The target is a PKD domain-containing protein from an Acidobacteriota bacterium.

Target sequence: MRHSWPPTGSIDSPSGNVMILAGQSVSFSGSGTDPDGAITAYSWSFPGGEPESSNVAMPGEVTYSTPGTFVATFTVSDDAGITDPTPPTRAIIVLPVPCLILCNPF

Starting nanobody, numbered sequentially like the target: QVQLVESGGGLVQPGGSLRLSCVDSRSILSNYVTDWYRQAPGKERELVAALLPSGIAAYADSVKGRFTISRDNAKNTVYLQMRDLKPEDTAVYYCNLLDIDTPTRSPWGQGTQVTVSS

Predicted complex (target, then binder):
């Protein structure tokens, strides 16, 4: 029972769910805490994004080129190998670009 | 398993209106993004509208001002009110749920056909 508490991750940026146009980026950063240990691993999942994943707390810009709705997930693990059981998430709404802005069929 | 049932499609003249419905068979509408997509023949499925759990709605530019997404929590039903319909709106319309917490997306339903023709 020396290390019985799981770590907790937090998404610091973006501060909430976001809406963007296809081709735009979202800047991500996260942090983790552990009551009696240390955070030793970070994991991001960015379905629909480029890059699609990251293993650092502050991956920076993730670009979304495909319209749709997606969920980014941030997971931290501690030095005992325990993973956050409730990883924080953000919904990313990616709207199609109108033809008059960036659509280039010609 | 979550099963979504779309309804309310039909044949309508340009300038007409329809209201689409999406009923969740399991009555689970909390903490989901609720989406409407459409797919015209020979085209990819495209996002039309999304409703965040907060009640904030987002629309593709092609439908903004003409379509309204809404929710009736008592009936576990999401609506897409379509006004000033154009031939370009002709498609099969699908709703979908994205659980933000797990995260998971519901299976696609059969959709409902909307045809705008004079």
């Amino acid at each position: 029972m020396r290390h019985s508490w799981p770590p907790t991750g937090s998404i610091d940026s973006p501060s909430g769910n976001v809406m963007i146009l296809a081709g735009q980026s979202v800047s991500f950063s996260g942090s983790g805490t552990d009551p009696d240990g240390a955070i030793t691993a970070y994991s991001w999942s960015f379905p629909g994004g480029e890059p699609e994943s990251s293993n650092v707390a502050m991956p920076g810009e993730v670009t979304y080129s495909t319209p749709g709705t997606f969920v980014a997930t941030f997971t931290v693990s501690d030095d005992a190998g325990i993973t956050d059981p409730t990883p924080p998430t953000r919904a990313i709404i990616v709207l199609p670009v109108p033809c008059l802005i960036l659509c280039n069929p010609f | 398993q979550v099963q979504l049932v779309e309804s309310g499609g039909g044949l309508v003249q340009p300038g007409g209106s329809l209201r689409l419905s999406c009923v969740d068979s399991r009555s689970i509408l909390s903490n989901y993004v609720t989406d409407w997509y459409r797919q015209a023949p020979g085209k990819e499925r495209e996002l039309v509208a999304a409703l965040l759990p907060s009640g904030i709605a987002a629309y593709a530019d092609s439908v903004k001002g003409r379509f309204t997404i809404s929710r009736d929590n008592a009936k576990n039903t999401v609506y897409l009110q379509m006004r000033d319909l154009k031939p370009e709106d002709t498609a099969v319309y699908y709703c979908n749920l994205l659980d933000i917490d797990t995260p998971t997306r519901s299976p696609w339903g059969q959709g409902t056909q909307v045809t705008v023709s004079s």

All structures and binding outcomes here are computed predictions, and none has been tested experimentally.

Once Leu52 to Phe is introduced into the binder's CDR2, the predicted interaction weakens greatly relative to the starting design, which serves as the template (the best design so far). Leu52 packs against target Met19 and Ile93, whereas the variant has no reliable pose. The aromatic ring may be too bulky for this site.

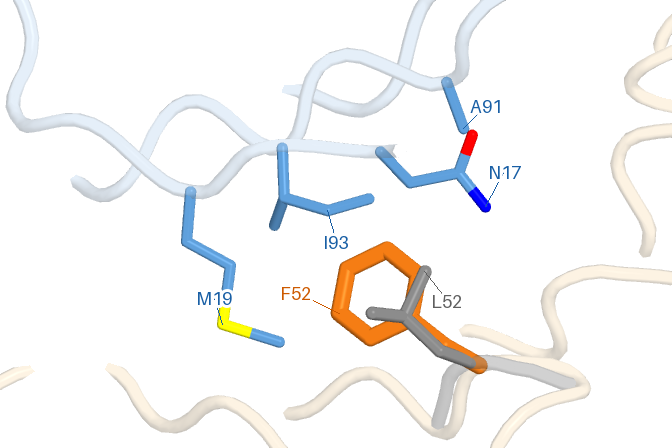
Leu52 to Phe near target Met19 and Ile93, with the old side chain gray, the new one orange and target residues blue. Each close-up shows one of several predicted models, with close polar atoms joined by dashes; some don't hold up in repeat predictions, and the text doesn't count them.

For Tyr59 to Asp in CDR2, the takeaway is that predicted binding deteriorates sharply. Tyr59 only grazes target Leu95, so lost contact hardly explains why the variant fails to dock convincingly. The ring may instead support the binder's own structure.

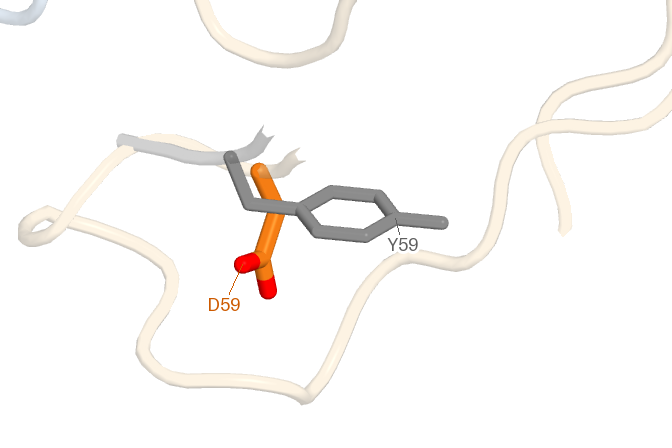
Tyr59 to Asp, with no target residue close enough to be drawn.

Combining Val33 to Thr, Ile56 to Val, Leu98 to Ile and Ile100 to Lys is predicted to be unfavorable. The binder adopts a different pose. Positions 33 (CDR1) and 56 (CDR2) give up packing on target Thr69, Ile93 and Met19 for glancing contacts. In CDR3, position 98 moves from target Thr69, Phe70 and Val71 to Leu95 and Pro96, while Lys100 finds no stable partner.

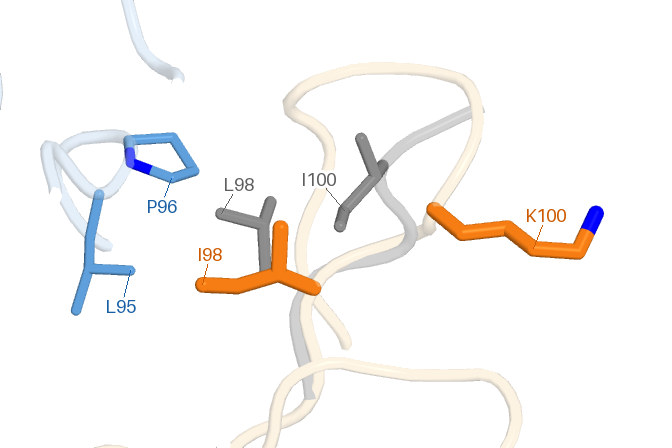
Leu98 to Ile and Ile100 to Lys, with target Leu95 and Pro96.

Following Val33 to Pro, Leu98 to Phe, Ile100 to Leu and Arg105 to Pro, predicted affinity falls far below the template's. All four original residues touch the target, between them engaging Thr69, Val71, Ala91 and Ile93. No credible pose remains, and the loss cannot be assigned to one mutation.

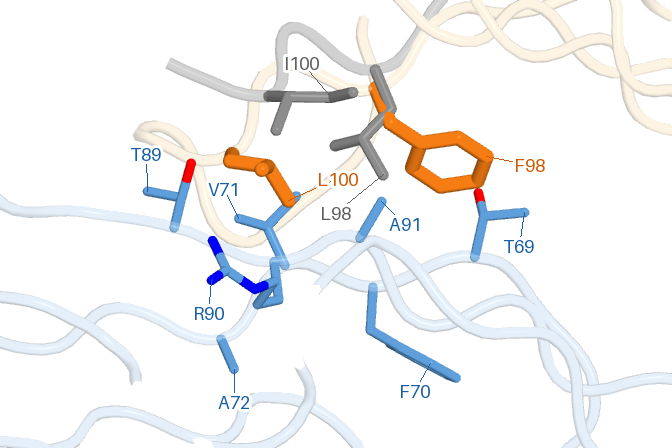
Ile100 to Leu and Leu98 to Phe, near target Thr69, Val71 and Ala91.

The net result of Leu52 to Ala, Ala58 to Arg, Tyr59 to Val and Ile100 to Ala is much poorer predicted binding. The original side chains lie against target Met19, Ala91, Ile93 and Leu95. Trimming three and adding a charge at the fourth plausibly undermines this nonpolar packing, although the variant's placement is too uncertain to tell.

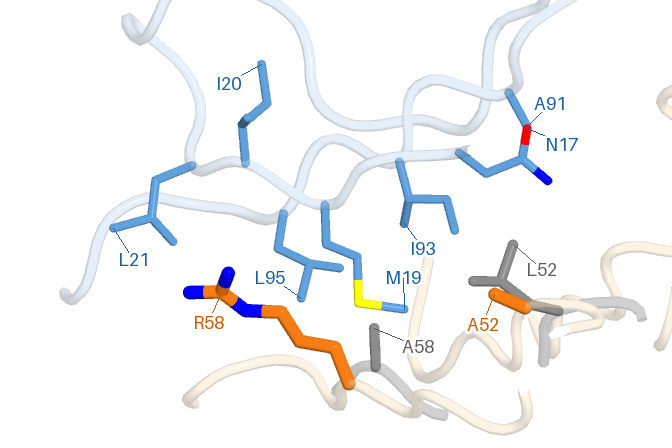
Ala58 to Arg and Leu52 to Ala, near target Met19, Ile93 and Leu95.

Once Ala58 to Val, Leu98 to Ser, Ile100 to Phe and Asp101 to Asn are introduced, the modelled interaction weakens severely. No dependable pose emerges. A small, polar serine seems a poor substitute for Leu98 against target Phe70 and Val71, but its effect is not isolated.

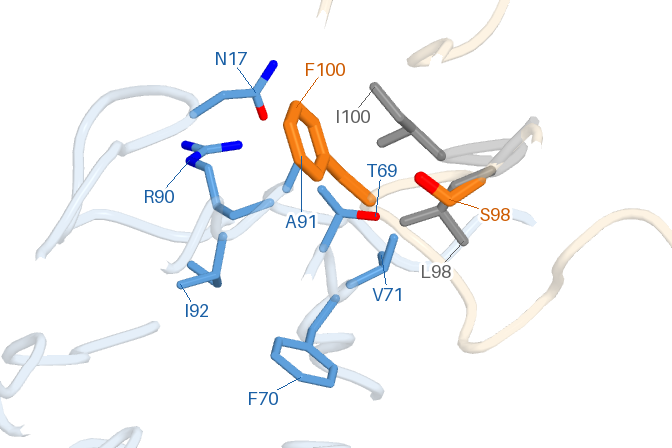
Ile100 to Phe and Leu98 to Ser, near target Phe70, Val71 and Ala91.

For Arg105 to Pro in CDR3, the takeaway is that predicted binding improves. Arg105 makes hydrogen bonds to target Thr69, including its backbone, whereas Pro105 packs on target Val71. The pose shifts: binder Asp35 and Tyr37 now bond to the Thr69 backbone, and Tyr37 packs on target Gly68. Some packing on target Thr69 and Ile93 is lost.

Proline may stiffen the loop while freeing the strand edge for these new partners. The mutation also appeared in an earlier, weaker combination, which suggests that its companions caused that loss. This variant becomes the template.

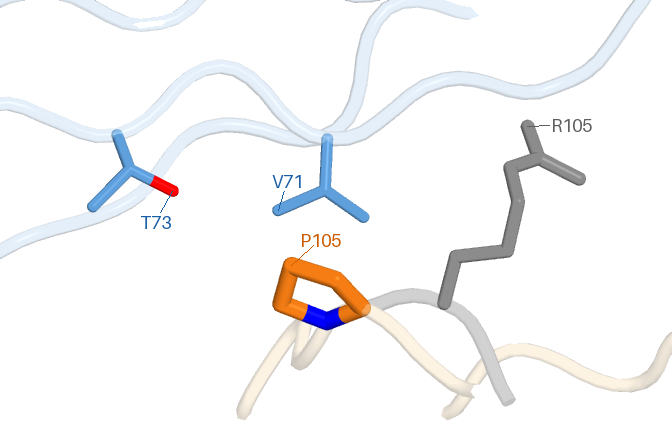
Arg105 to Pro, with target Val71 and Thr73.

Val33 to Ile in CDR1 is predicted to be strongly unfavorable. Both side chains pack on target Thr69 and Ile93, so the contacts do not explain the loss. There may be little room for an extra methyl group.

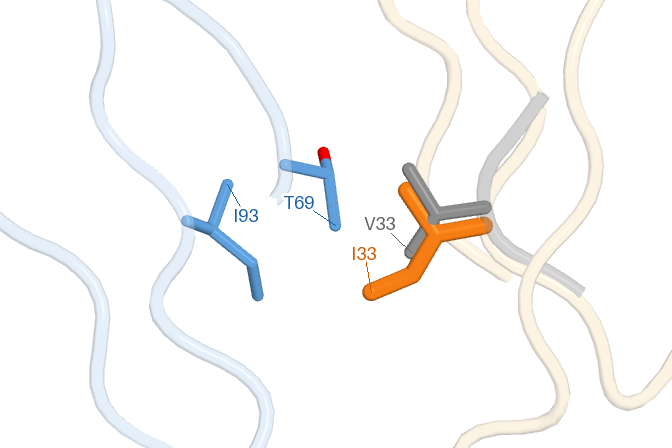
Val33 to Ile, with target Thr69 and Ile93.

Following Asp35 to Gly, Leu98 to Val, Ile100 to Tyr and Pro103 to Leu, predicted affinity decreases steeply. In the template, Asp35 bonds to target Thr69, while Pro103 packs on target Val71, Arg90 and Ala91 and makes a backbone hydrogen bond to Thr89. Glycine cannot supply the side-chain bonds, and leucine may reshape CDR3. The variant has no well-defined pose.

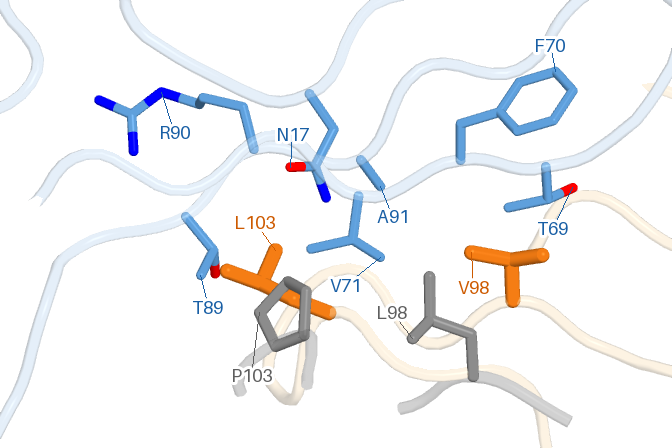
Pro103 to Leu and Leu98 to Val, near target Val71, Arg90 and Ala91.

The net result of Leu52 to Ile, Ala58 to His, Tyr59 to Phe and Ile100 to Leu is improved predicted binding. Ile52 keeps the contact with target Met19, and Phe59, like the tyrosine, only brushes target Pro96. His58 packs on target Leu95, which alanine scarcely reached. Leu100 retains a backbone hydrogen bond to target Asn17 and adds packing on Ile93. Fuller coverage of these two nonpolar side chains may account for the gain, though no mutation is isolated. All four are carried into the new template.

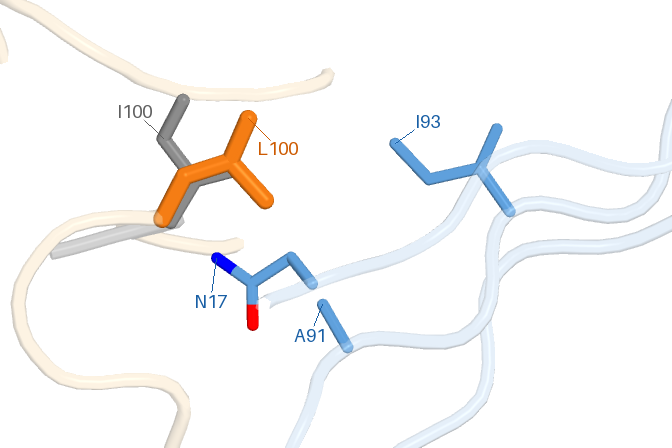
Ile100 to Leu, with target Asn17, Ala91 and Ile93.

Once Phe59 to Leu, Leu98 to Val, Leu100 to Pro and Thr104 to Ser are introduced, the predicted interaction weakens greatly. The pose shifts, with Val98 still against target Thr69 and Val71 and Ser104 still skimming Val71. Pro100 keeps the backbone bond to target Asn17 but loses Ile93, and Leu59 drifts out of steady contact. Reduced nonpolar packing may contribute.

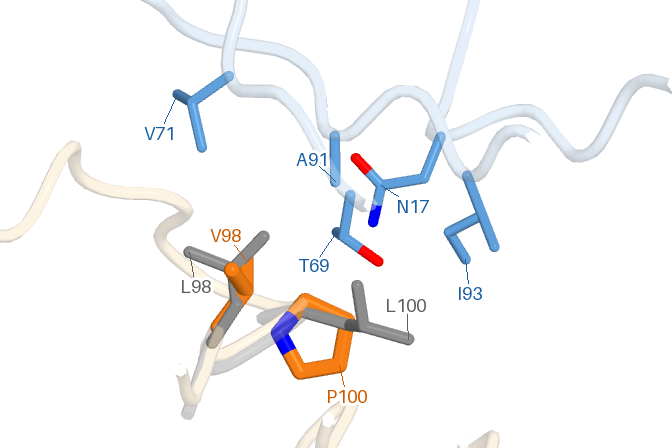
Leu98 to Val and Leu100 to Pro, with target Asn17, Thr69, Val71 and Ile93.

For Asp35 to Asn, His58 to Tyr, Pro103 to Leu and Thr104 to Arg, the takeaway is that predicted binding deteriorates sharply. The model cannot place this variant reliably. Asparagine trades one accepting oxygen for a donor group, which may disturb the bonds to target Thr69, but the contacts with target Leu95 and Val71 are altered too.

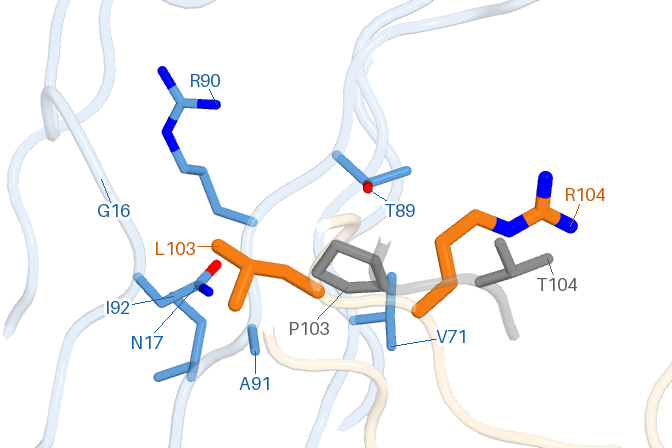
Pro103 to Leu and Thr104 to Arg, near target Val71, Thr89 and Arg90.

Combining Ile52 to Asp, Phe59 to Ala, Pro103 to Asp and Thr104 to Ile is predicted to be highly unfavorable. Carboxylates replace nonpolar side chains that rest on target Met19, Val71 and Ala91, where burying a charge is probably costly. No convincing pose results.

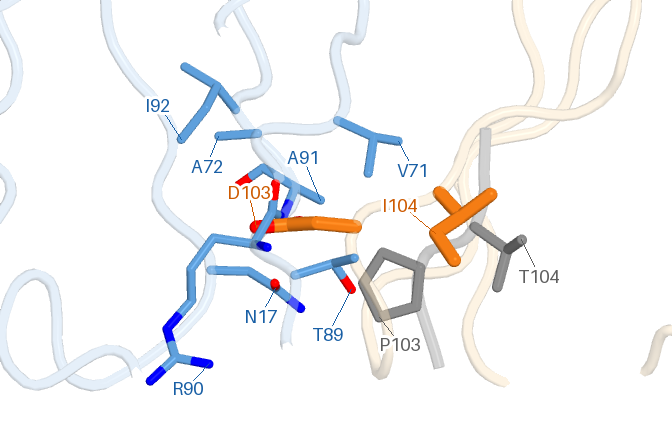
Pro103 to Asp and Thr104 to Ile, near target Val71, Arg90 and Ala91.

Following Asp35 to Ala, Leu98 to Val, Leu100 to Trp and Pro103 to Gly, predicted affinity drops far below the template's. The binding mode is unresolved. Alanine removes the group that bonds to target Thr69, tryptophan may crowd target Ile93, and glycine may loosen CDR3.

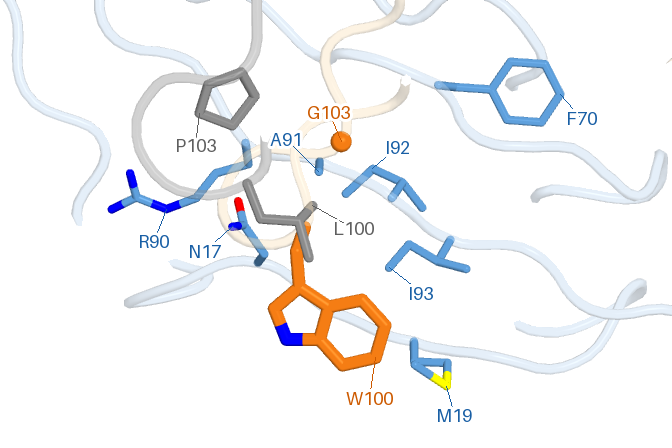
Pro103 to Gly and Leu100 to Trp, near target Asn17, Ala91 and Ile93.

The net result of Asp35 to Asn, Ile52 to Leu, Phe59 to Tyr and Pro103 to Leu is much poorer predicted binding. No trustworthy pose is found. Leu52 and Tyr59 were tolerated in earlier templates, so suspicion falls mainly on positions 35 and 103, which engage target Thr69 and the stretch from Thr89 to Ala91.

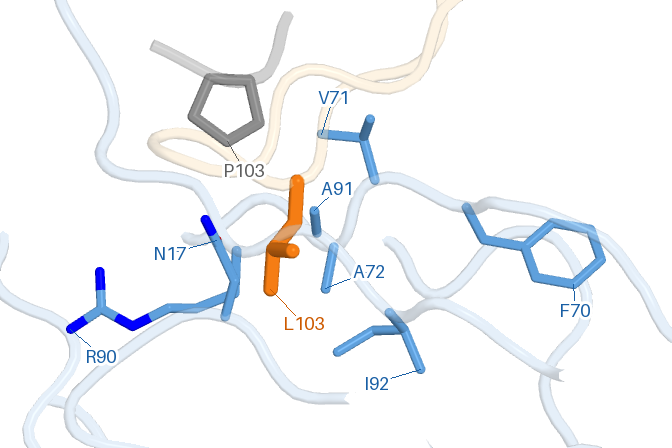
Pro103 to Leu, near target Val71, Arg90 and Ala91.

Once His58 to Trp, Pro103 to Tyr, Thr104 to Met and Pro105 to Leu are introduced, the modelled interaction weakens severely. Every side chain grows, and both prolines that pack on target Val71 disappear. Crowding or a floppier loop could explain the lack of a settled pose.

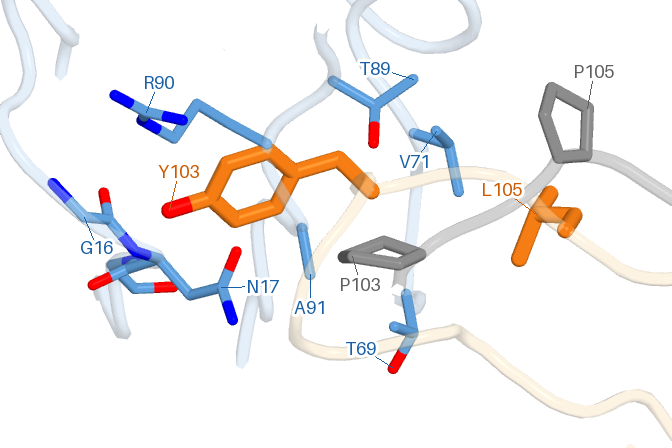
Pro103 to Tyr and Pro105 to Leu, near target Val71, Thr89 and Arg90.

For Val33 to Leu, Asp35 to Gln, His58 to Arg and Leu100 to Ile, the takeaway is that predicted binding deteriorates sharply. Placement is again uncertain. Longer side chains at 33 and 35 may not fit around target Thr69, and arginine may suit target Leu95 less well than the histidine ring does.

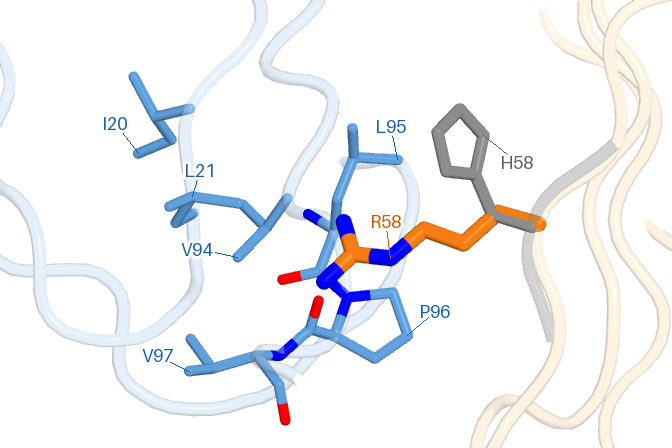
His58 to Arg, near target Leu21, Leu95 and Pro96.

The best design overall carries Leu52 to Ile, Ala58 to His, Tyr59 to Phe, Ile100 to Leu and Arg105 to Pro. It is predicted to bind better than the starting nanobody, with an interface modelled at moderate confidence.

Final sequence: QVQLVESGGGLVQPGGSLRLSCVDSRSILSNYVTDWYRQAPGKERELVAALIPSGIAHFADSVKGRFTISRDNAKNTVYLQMRDLKPEDTAVYYCNLLDLDTPTPSPWGQGTQVTVSS

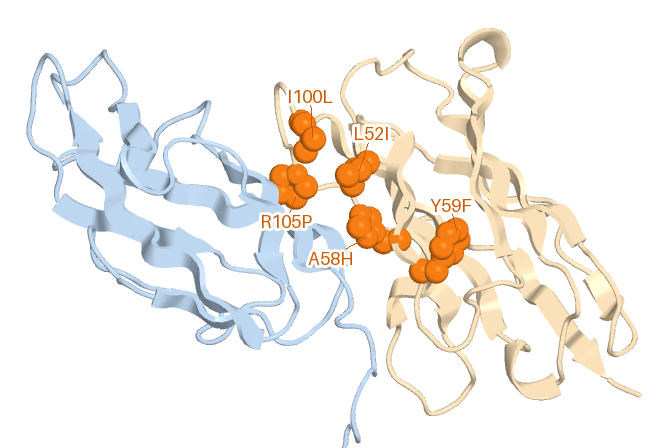
The final complex, with the target pale blue, the binder pale orange and side chains that differ from the start as orange spheres.

The predictions favor a binder that covers this target's nonpolar strand surface and hydrogen-bonds to Thr69, a role filled by binder Asp35 and Tyr37. Around them, they favor moderately sized aliphatic side chains: Val33 on target Thr69 and Ile93, Ile52 on Met19, Leu98 on Thr69 and Val71, and Leu100 on Ile93. Binder Pro103 and Pro105 suit target Val71, His58 covers target Leu95, and position 59 fares best when aromatic. In the framework, Leu47 rests on target Pro67, Gly68 and Pro96, and Asp61 bonds to the backbone of target Cys99.

Single mutations argue against isoleucine at 33, phenylalanine at 52, aspartate at 59 and arginine at 105. The predictions also disfavor replacing Asp35, Leu98 or Pro103, or placing charges on the nonpolar surface, although that evidence comes only from combined mutations.